# Reshaping a minibinder for a response regulator receiver domain

The target is a response regulator receiver domain-containing protein from Alphaproteobacteria.

Target sequence: MSVILVVEDDAFIRQAALWMIEDLGHDALFAEDLAGALSHLNATAPIDALFVDIRLAKLAFGGYDVANQAVGIRPGLRILYTSGSPITAAMIDMFVDDGQFLQKPYSLEQLGVSVGRLLQ

Starting minibinder: DDYKLKGNSSREFKNVYKELFTELVLAKQNDYDPDLMEKVADLTEKLIAQVKDPDIAELTLIVIAEFLQ

Backbone model:
């Protein structure tokens, strides 16, 4: 059992992610933006991974900013990026070291594989 | 925004919700393709049919509509 911080501004997608993470046997924390994410990251509760949408709050690069600040606060935090767009070399250049990617839409099985790999 | 469906979260509802997540994203990625939007409409109707609380049904429709904007 791990704690995953989900950062997603769309309420529909956020609820889908919550249920999938619960179905995989993990706990989830949620934020809609950078401020909400930092509130969790600066608290005392454990967080094992960040699952962050690259386009966040209508900012094309919002998820990169969240991830970069998150690893500054919690060194060793595992980062899984998600986007509706296919992964590109330019996107990988913006990832934190060892950052991983999952394209939307994803199934429970696909999320399970990604989270399992992330938490190894 | 604190959209939570705790009181109406049957396994069938959750399964339809996750299927709708897939079709909504694909429809948006494909510029609201009419065939994909028909699947979205069918799944939305199926999802709402399982909700007994009209306030939850309305909130669910609002959240879906907001995604499609």
């Amino acid at each position: 059992m791990s704690v995953i911080l989900v950062v997603e501004d769309d309420a529909f997608i956020r609820q889908a992610a919550l249920w999938m993470i619960e179905d995989l046997g993990h706990d989830a924390l949620f934020a809609e933006d950078l401020a909400g994410a930092l509130s969790h990251l600066n608290a005392t509760a454990p967080i094992d991974a960040l699952f962050v949408d690259i386009r966040l709050a209508k900012l094309a690069f919002g998820g990169y900013d969240v991830a970069n600040q998150a690893v500054g606060i919690r060194p060793g935090l595992r980062i899984l990026y998600t986007s509706g767009s296919p992964i590109t070399a330019a996107m990988i250049d913006m990832f934190v070291d060892d950052g991983q990617f999952l394209q939307k839409p994803y199934s429970l099985e696909q999320l399970g594989v990604s989270v399992g790999r992330l938490l190894q | 925004d604190d959209y939570k469906l705790k009181g109406n979260s049957s396994r069938e509802f959750k399964n339809v919700y996750k299927e709708l997540f897939t079709e909504l994203v694909l429809a948006k990625q494909n510029d609201y393709d009419p065939d994909l939007m028909e699947k979205v409409a069918d799944l939305t109707e199926k999802l709402i049919a399982q909700v007994k609380d009209p306030d939850i049904a309305e909130l669910t429709l609002i959240v879906i509509a907001e995604f499609l904007q």

All structures and binding changes here are computed predictions, not measurements.

## Design 1

Does F21->V undermine what the starting binder, our first template, does well? Yes, predicted binding falls sharply. In the binder's first helix, F21 reaches target I13, A16, M20, P105 and Y106. Valine keeps I13 and A16 and adds target F12, but loses the other three, probably because it is too short to span this hydrophobic surface. Binder Y17 also loses its hydrogen bond to the target backbone. F21 stays.

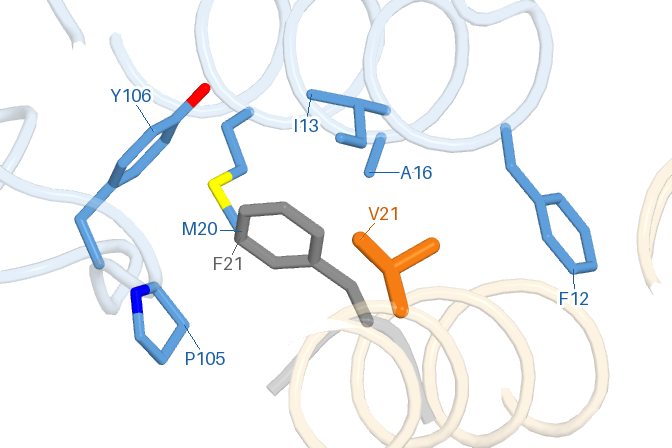
F21->V, with the old side chain in gray, the new one in orange, and target F12, I13, A16, M20, P105 and Y106 in blue. In every panel, a dashed line is a polar contact in that particular model; a bond that most other predictions lack is treated as absent in the text.

## Design 2

Is the D1->S/L24->I/V63->M version a better binder than the template? Yes, it is predicted to be far better, and it becomes the template. In the binder's third helix, M63 keeps valine's contacts with target A11 and F12, while binder F67 gains contact with F12. Binder position 24 lets go of that ring, and S1 only grazes the target. Flexible methionine may fit this surface better, but no single substitution can take the credit.

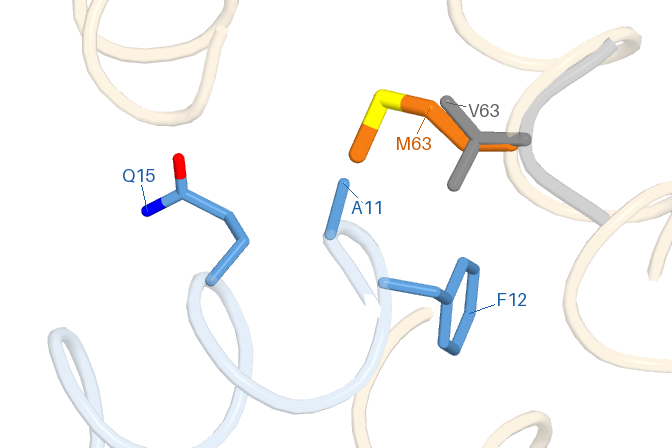
V63->M beside target A11, F12 and Q15.

## Design 3

Following Y3->L, how does the binder compare with the template? It is predicted to bind comparably. In the binder's N-terminal loop, Y3 only brushes target Q15, whereas leucine rests against R14, Q15 and F30. The added contacts bring no clear benefit, so Y3 stays.

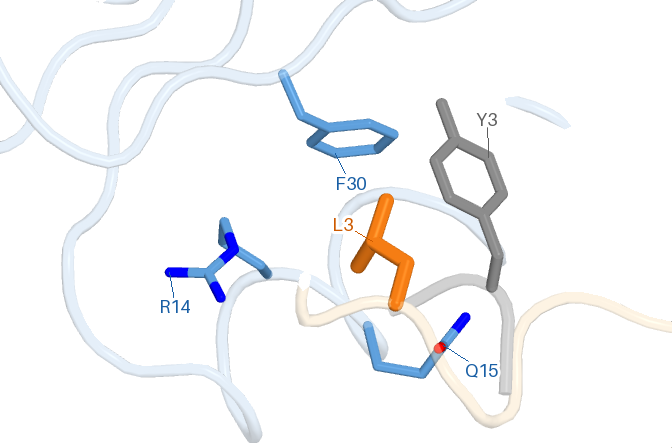
Y3->L near target R14, Q15 and F30.

## Design 4

Would F21->P be worth keeping? No, predicted binding declines steeply. Binder F21 bridges the target surface from F12 to Y106, while the proline variant cannot be placed reliably, leaving its contacts unknown. Proline removes the aromatic ring and lacks the backbone hydrogen bond donor a helix needs, so both packing and fold may suffer. The template keeps F21.

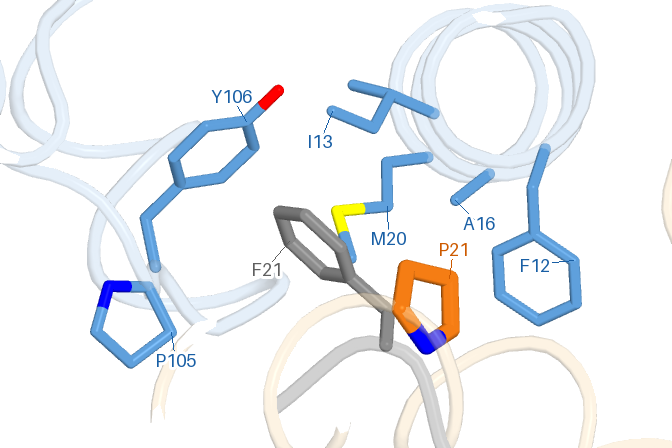
F21->P laid onto the template's pose, with target F12, I13, A16, M20, P105 and Y106.

## Design 5

Does S9->F hurt binding? No, it is predicted to help, and F9 joins the template. This binder loop position touches target W19 before and after, but phenylalanine offers the indole ring a much broader nonpolar face, a plausible source of the gain. The loop also makes new contacts: binder Y3 with target A11, and binder K4 with target L18 and F30.

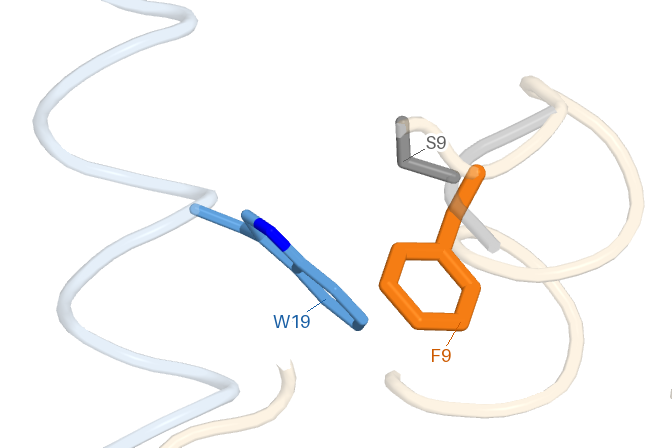
S9->F next to target W19.

## Design 6

Does F67->S undermine the template's strengths? No, it builds on them in the prediction, and S67 is carried forward. In the binder's third helix, F67 lies against target D10, F12 and I13. Serine trades that packing for a hydrogen bond to D10, whose carboxylate probably prefers a hydroxyl to a greasy ring. Binder I24 now meets target F12, and binder F21 reaches target K104.

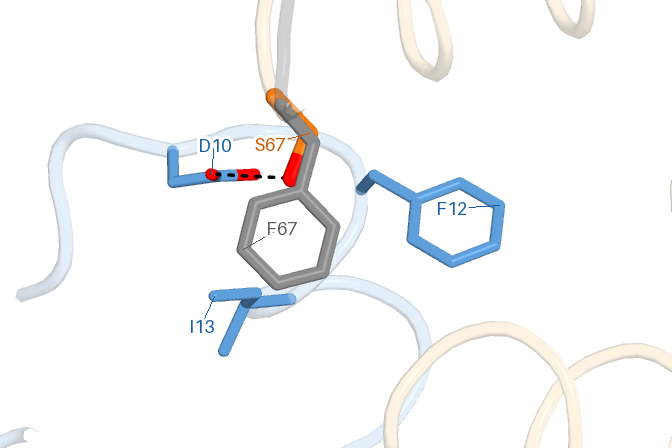
F67->S with target D10, F12 and I13.

## Design 7

Does K4->M make a better binder? No, it and the template are predicted to be on par. Binder K4 lies across target L18 and F30, while methionine touches only F30. Neither the positive charge nor the L18 contact seems essential, and the template is unchanged.

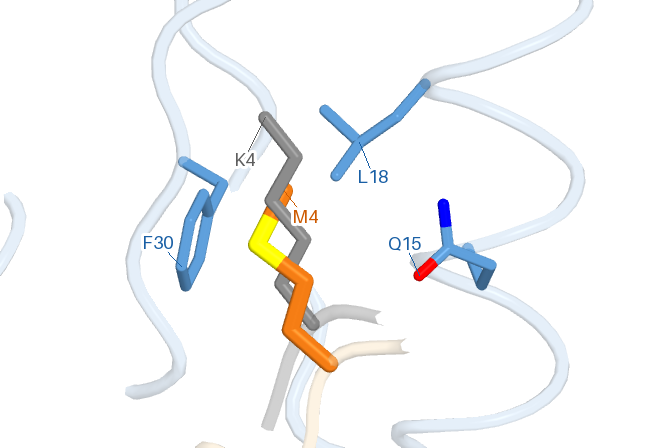
K4->M near target Q15, L18 and F30.

## Design 8

How does the binder compare after K4->H? Its modelled binding is similar. Histidine also keeps target F30 and gives up L18. Binder D2 comes close to target E32, pairing two negative charges without an evident net cost. K4 remains.

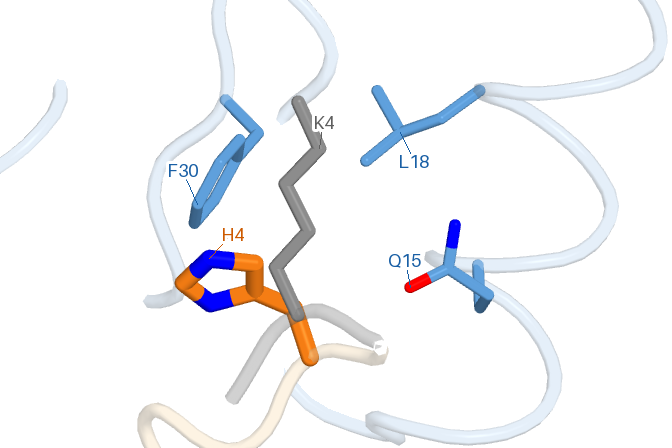
K4->H beside target Q15, L18 and F30.

## Design 9

Is Y3->F worth adopting? Not especially, as predicted binding barely changes. Both rings touch target A11, and the hydrogen bond to target R14 survives because it uses the binder's backbone. Binder L5 slips off target W19. The tyrosine hydroxyl looks dispensable, but the template retains it.

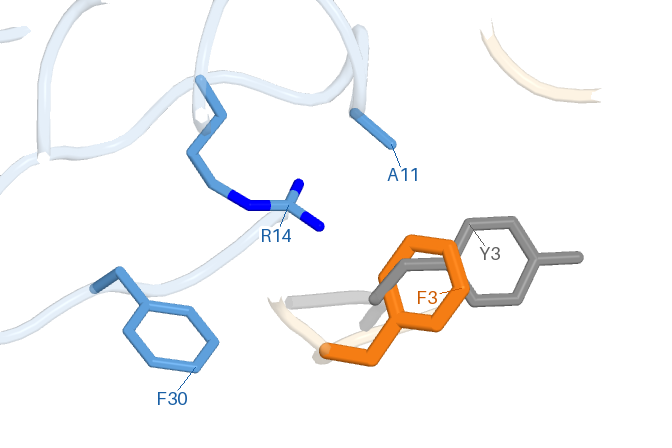
Y3->F with target A11, R14 and F30.

## Design 10

Does I64->W harm binding? No, computed binding is essentially unchanged. Either side chain meets target F12 from the binder's third helix. Elsewhere, binder K14 gains a salt bridge to target E22, while binder F21 loses target K104. The extra bulk appears tolerated but unrewarded, so I64 stays.

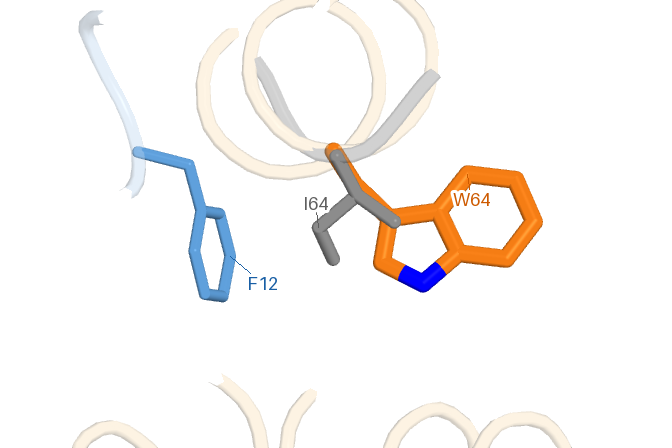
I64->W against target F12.

## Design 11

Does D2->N/K4->V/K6->N weaken the template's hold? No, this design is predicted to keep pace. Binder N2 preserves the backbone hydrogen bond to target E32 and adds packing there. Binder V4 keeps target F30 but not L18, and position 6 has no lasting contact either way. None of these loop substitutions is kept.

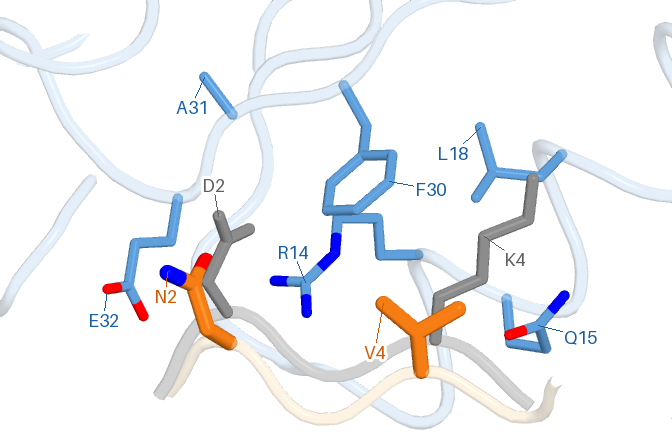
D2->N/K4->V near target R14, L18, F30 and E32.

## Design 12

Is the Y3->S/Y17->F/T22->V version the better binder? No, it is modelled as level with the template, which stands. Binder S3 trades packing on target A11 for another hydrogen bond to R14. Binder F17 loses the hydrogen bond to target F12's backbone but still contacts F12, Q15, A16 and W19, and binder V22 keeps target P105. The ring at 17 may matter more than its hydroxyl, though the other substitutions could mask a loss.

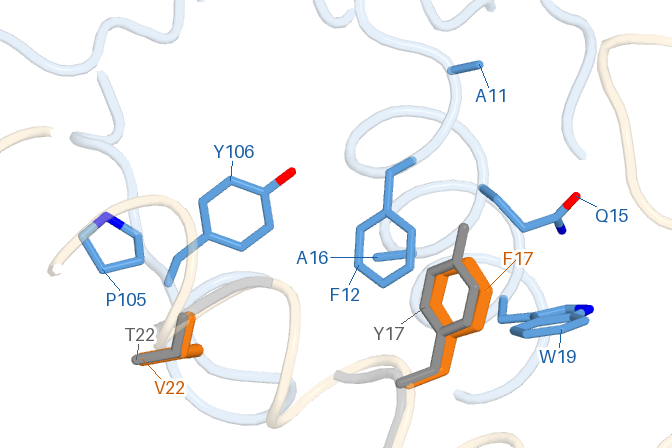
Y17->F/T22->V with target F12, Q15, A16, W19 and P105.

## Design 13

Following L20->F, how does the binder fare? It is predicted to bind worse than the template. Both residues touch target F12 from the binder's first helix. Binder V25 even gains target I13, and binder K28 forms a salt bridge with target D10, so the contacts do not explain the decline. The larger, rigid ring may fit awkwardly, and L20 stays.

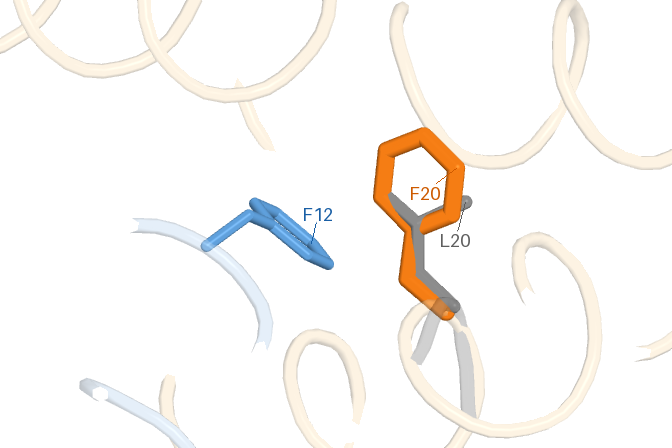
L20->F beside target F12.

## Design 14

Would K4->T earn a place? Not really, since expected binding hardly moves. As with histidine, target F30 stays in contact, L18 drops away, and binder D2 approaches the like-charged target E32. The template keeps its lysine.

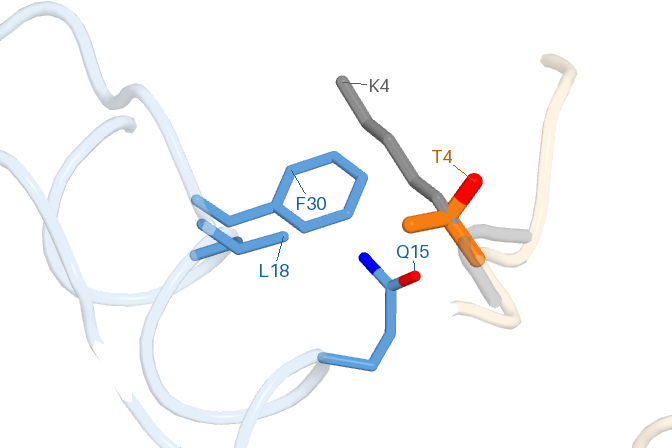
K4->T near target Q15, L18 and F30.

## Design 15

Does D2->N/F21->Y/L26->I hurt binding? No, the prediction is much the same. Binder Y21 retains most of phenylalanine's contacts, exchanges target K104 for F12, and hydrogen bonds to the backbone of target Y106. That fits a need for a large aromatic residue here. Binder N2 adds packing on target E32, while binder I26 only skims target P105, which leucine presses against. The template stands.

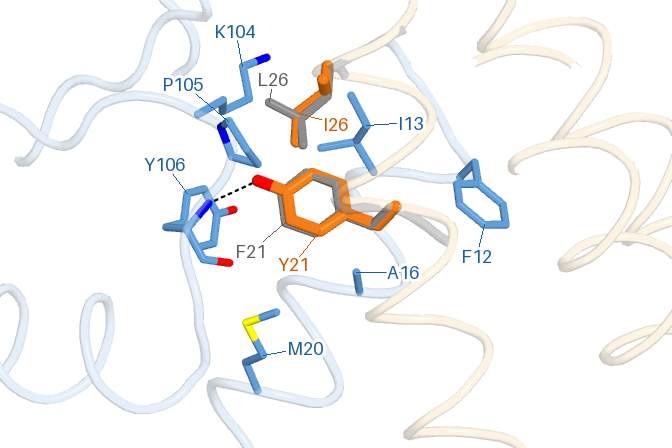
F21->Y/L26->I with target F12, M20, K104, P105 and Y106.

## Design 16

Does D2->N/F21->Y/L26->T undercut the template? No, it holds level in the prediction. Binder Y21 again bonds to target Y106's backbone, binder N2 touches target F30 and E32, and binder T26 largely withdraws from target P105. Gains and losses may cancel, or each may simply be small. Nothing is carried forward.

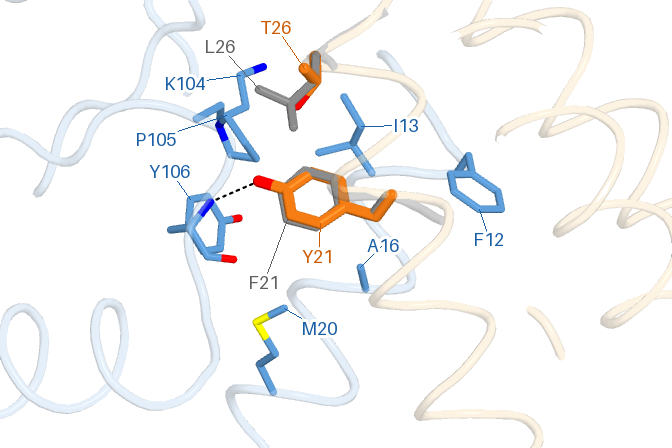
F21->Y/L26->T among target F12, M20, K104, P105 and Y106.

## Design 17

Does D2->I/K4->W/K14->V outperform the template? No, their computed binding is about equal. Binder I2 replaces a backbone hydrogen bond to target E32 with packing on R14, F30, A31 and E32, and binder S1 loses its backbone hydrogen bonds. Binder W4 keeps only target F30, and binder V14 still meets target W19. New packing may offset the lost bonds, and the template remains.

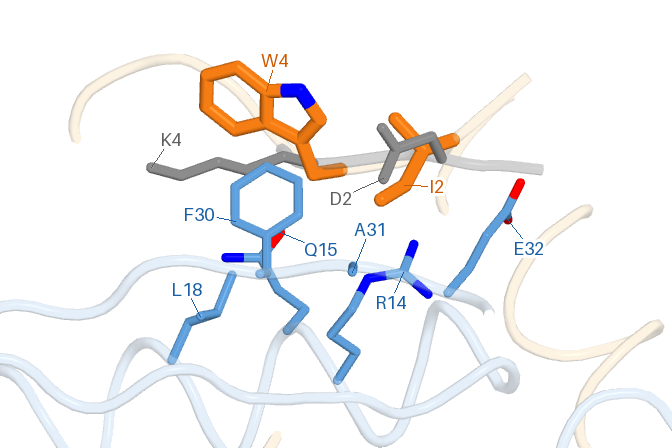
D2->I/K4->W near target R14, F30, A31 and E32.

## Design 18

Where does L5->H leave the binder? Its predicted binding is comparable to the template's. Binder L5 touches target Q15 and W19 and makes a backbone hydrogen bond to Q15, whereas histidine finds no stable partner. Binder S1 and D2 also lose their hydrogen bonds to target E32. These loop contacts may contribute little, though L5 is retained.

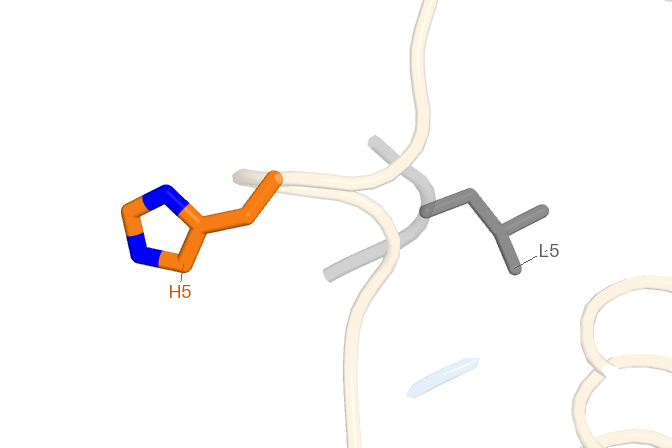
L5->H with the template laid onto the new pose and no target residue near enough to draw.

## Design 19

Would T22->Y be worth keeping? Not especially, because predicted binding scarcely shifts. Binder T22 touches target P105, and tyrosine extends to Y106 as well. However, neighbouring binder F21 loses target K104 and P105, and binder L5 loses target W19. The larger ring seems merely to redistribute packing, so T22 stays.

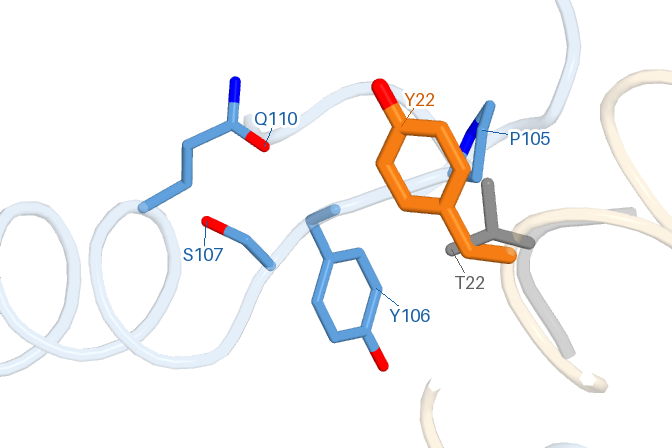
T22->Y beside target P105, Y106, S107 and Q110.

## What this target wants

The best design overall is design 6, which carries D1->S/S9->F/L24->I/V63->M/F67->S. It has a confidently modelled interface and is predicted to bind far better than the start.

Final sequence: SDYKLKGNFSREFKNVYKELFTEIVLAKQNDYDPDLMEKVADLTEKLIAQVKDPDIAELTLIMIAESLQ

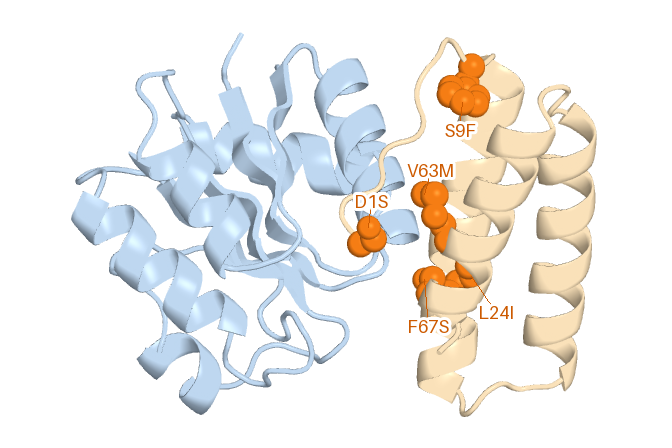
The final complex, with the target in pale blue, the binder in pale orange, and side chains that differ from the start as orange spheres.

The predictions favor a hydrophobic interface built around the binder's first helix. Binder position 21 wants a large aromatic side chain spanning target I13, A16, M20, P105 and Y106. Phenylalanine serves, and tyrosine is tolerated alongside other substitutions. An aromatic ring at binder 17 lies between target F12 and W19, and phenylalanine at binder 9 is preferred over serine against W19.

Around target F12, the favored design places aliphatic side chains: binder L20, I24, M63 and I64. Beside target D10, a small hydrogen bond donor at binder 67 is preferred to a ring. Binder positions 2 to 6 accept varied chemistry with little predicted effect.

The predictions argue against valine or proline at binder 21 and phenylalanine at 20 or 67, and against assuming that an added contact means tighter binding.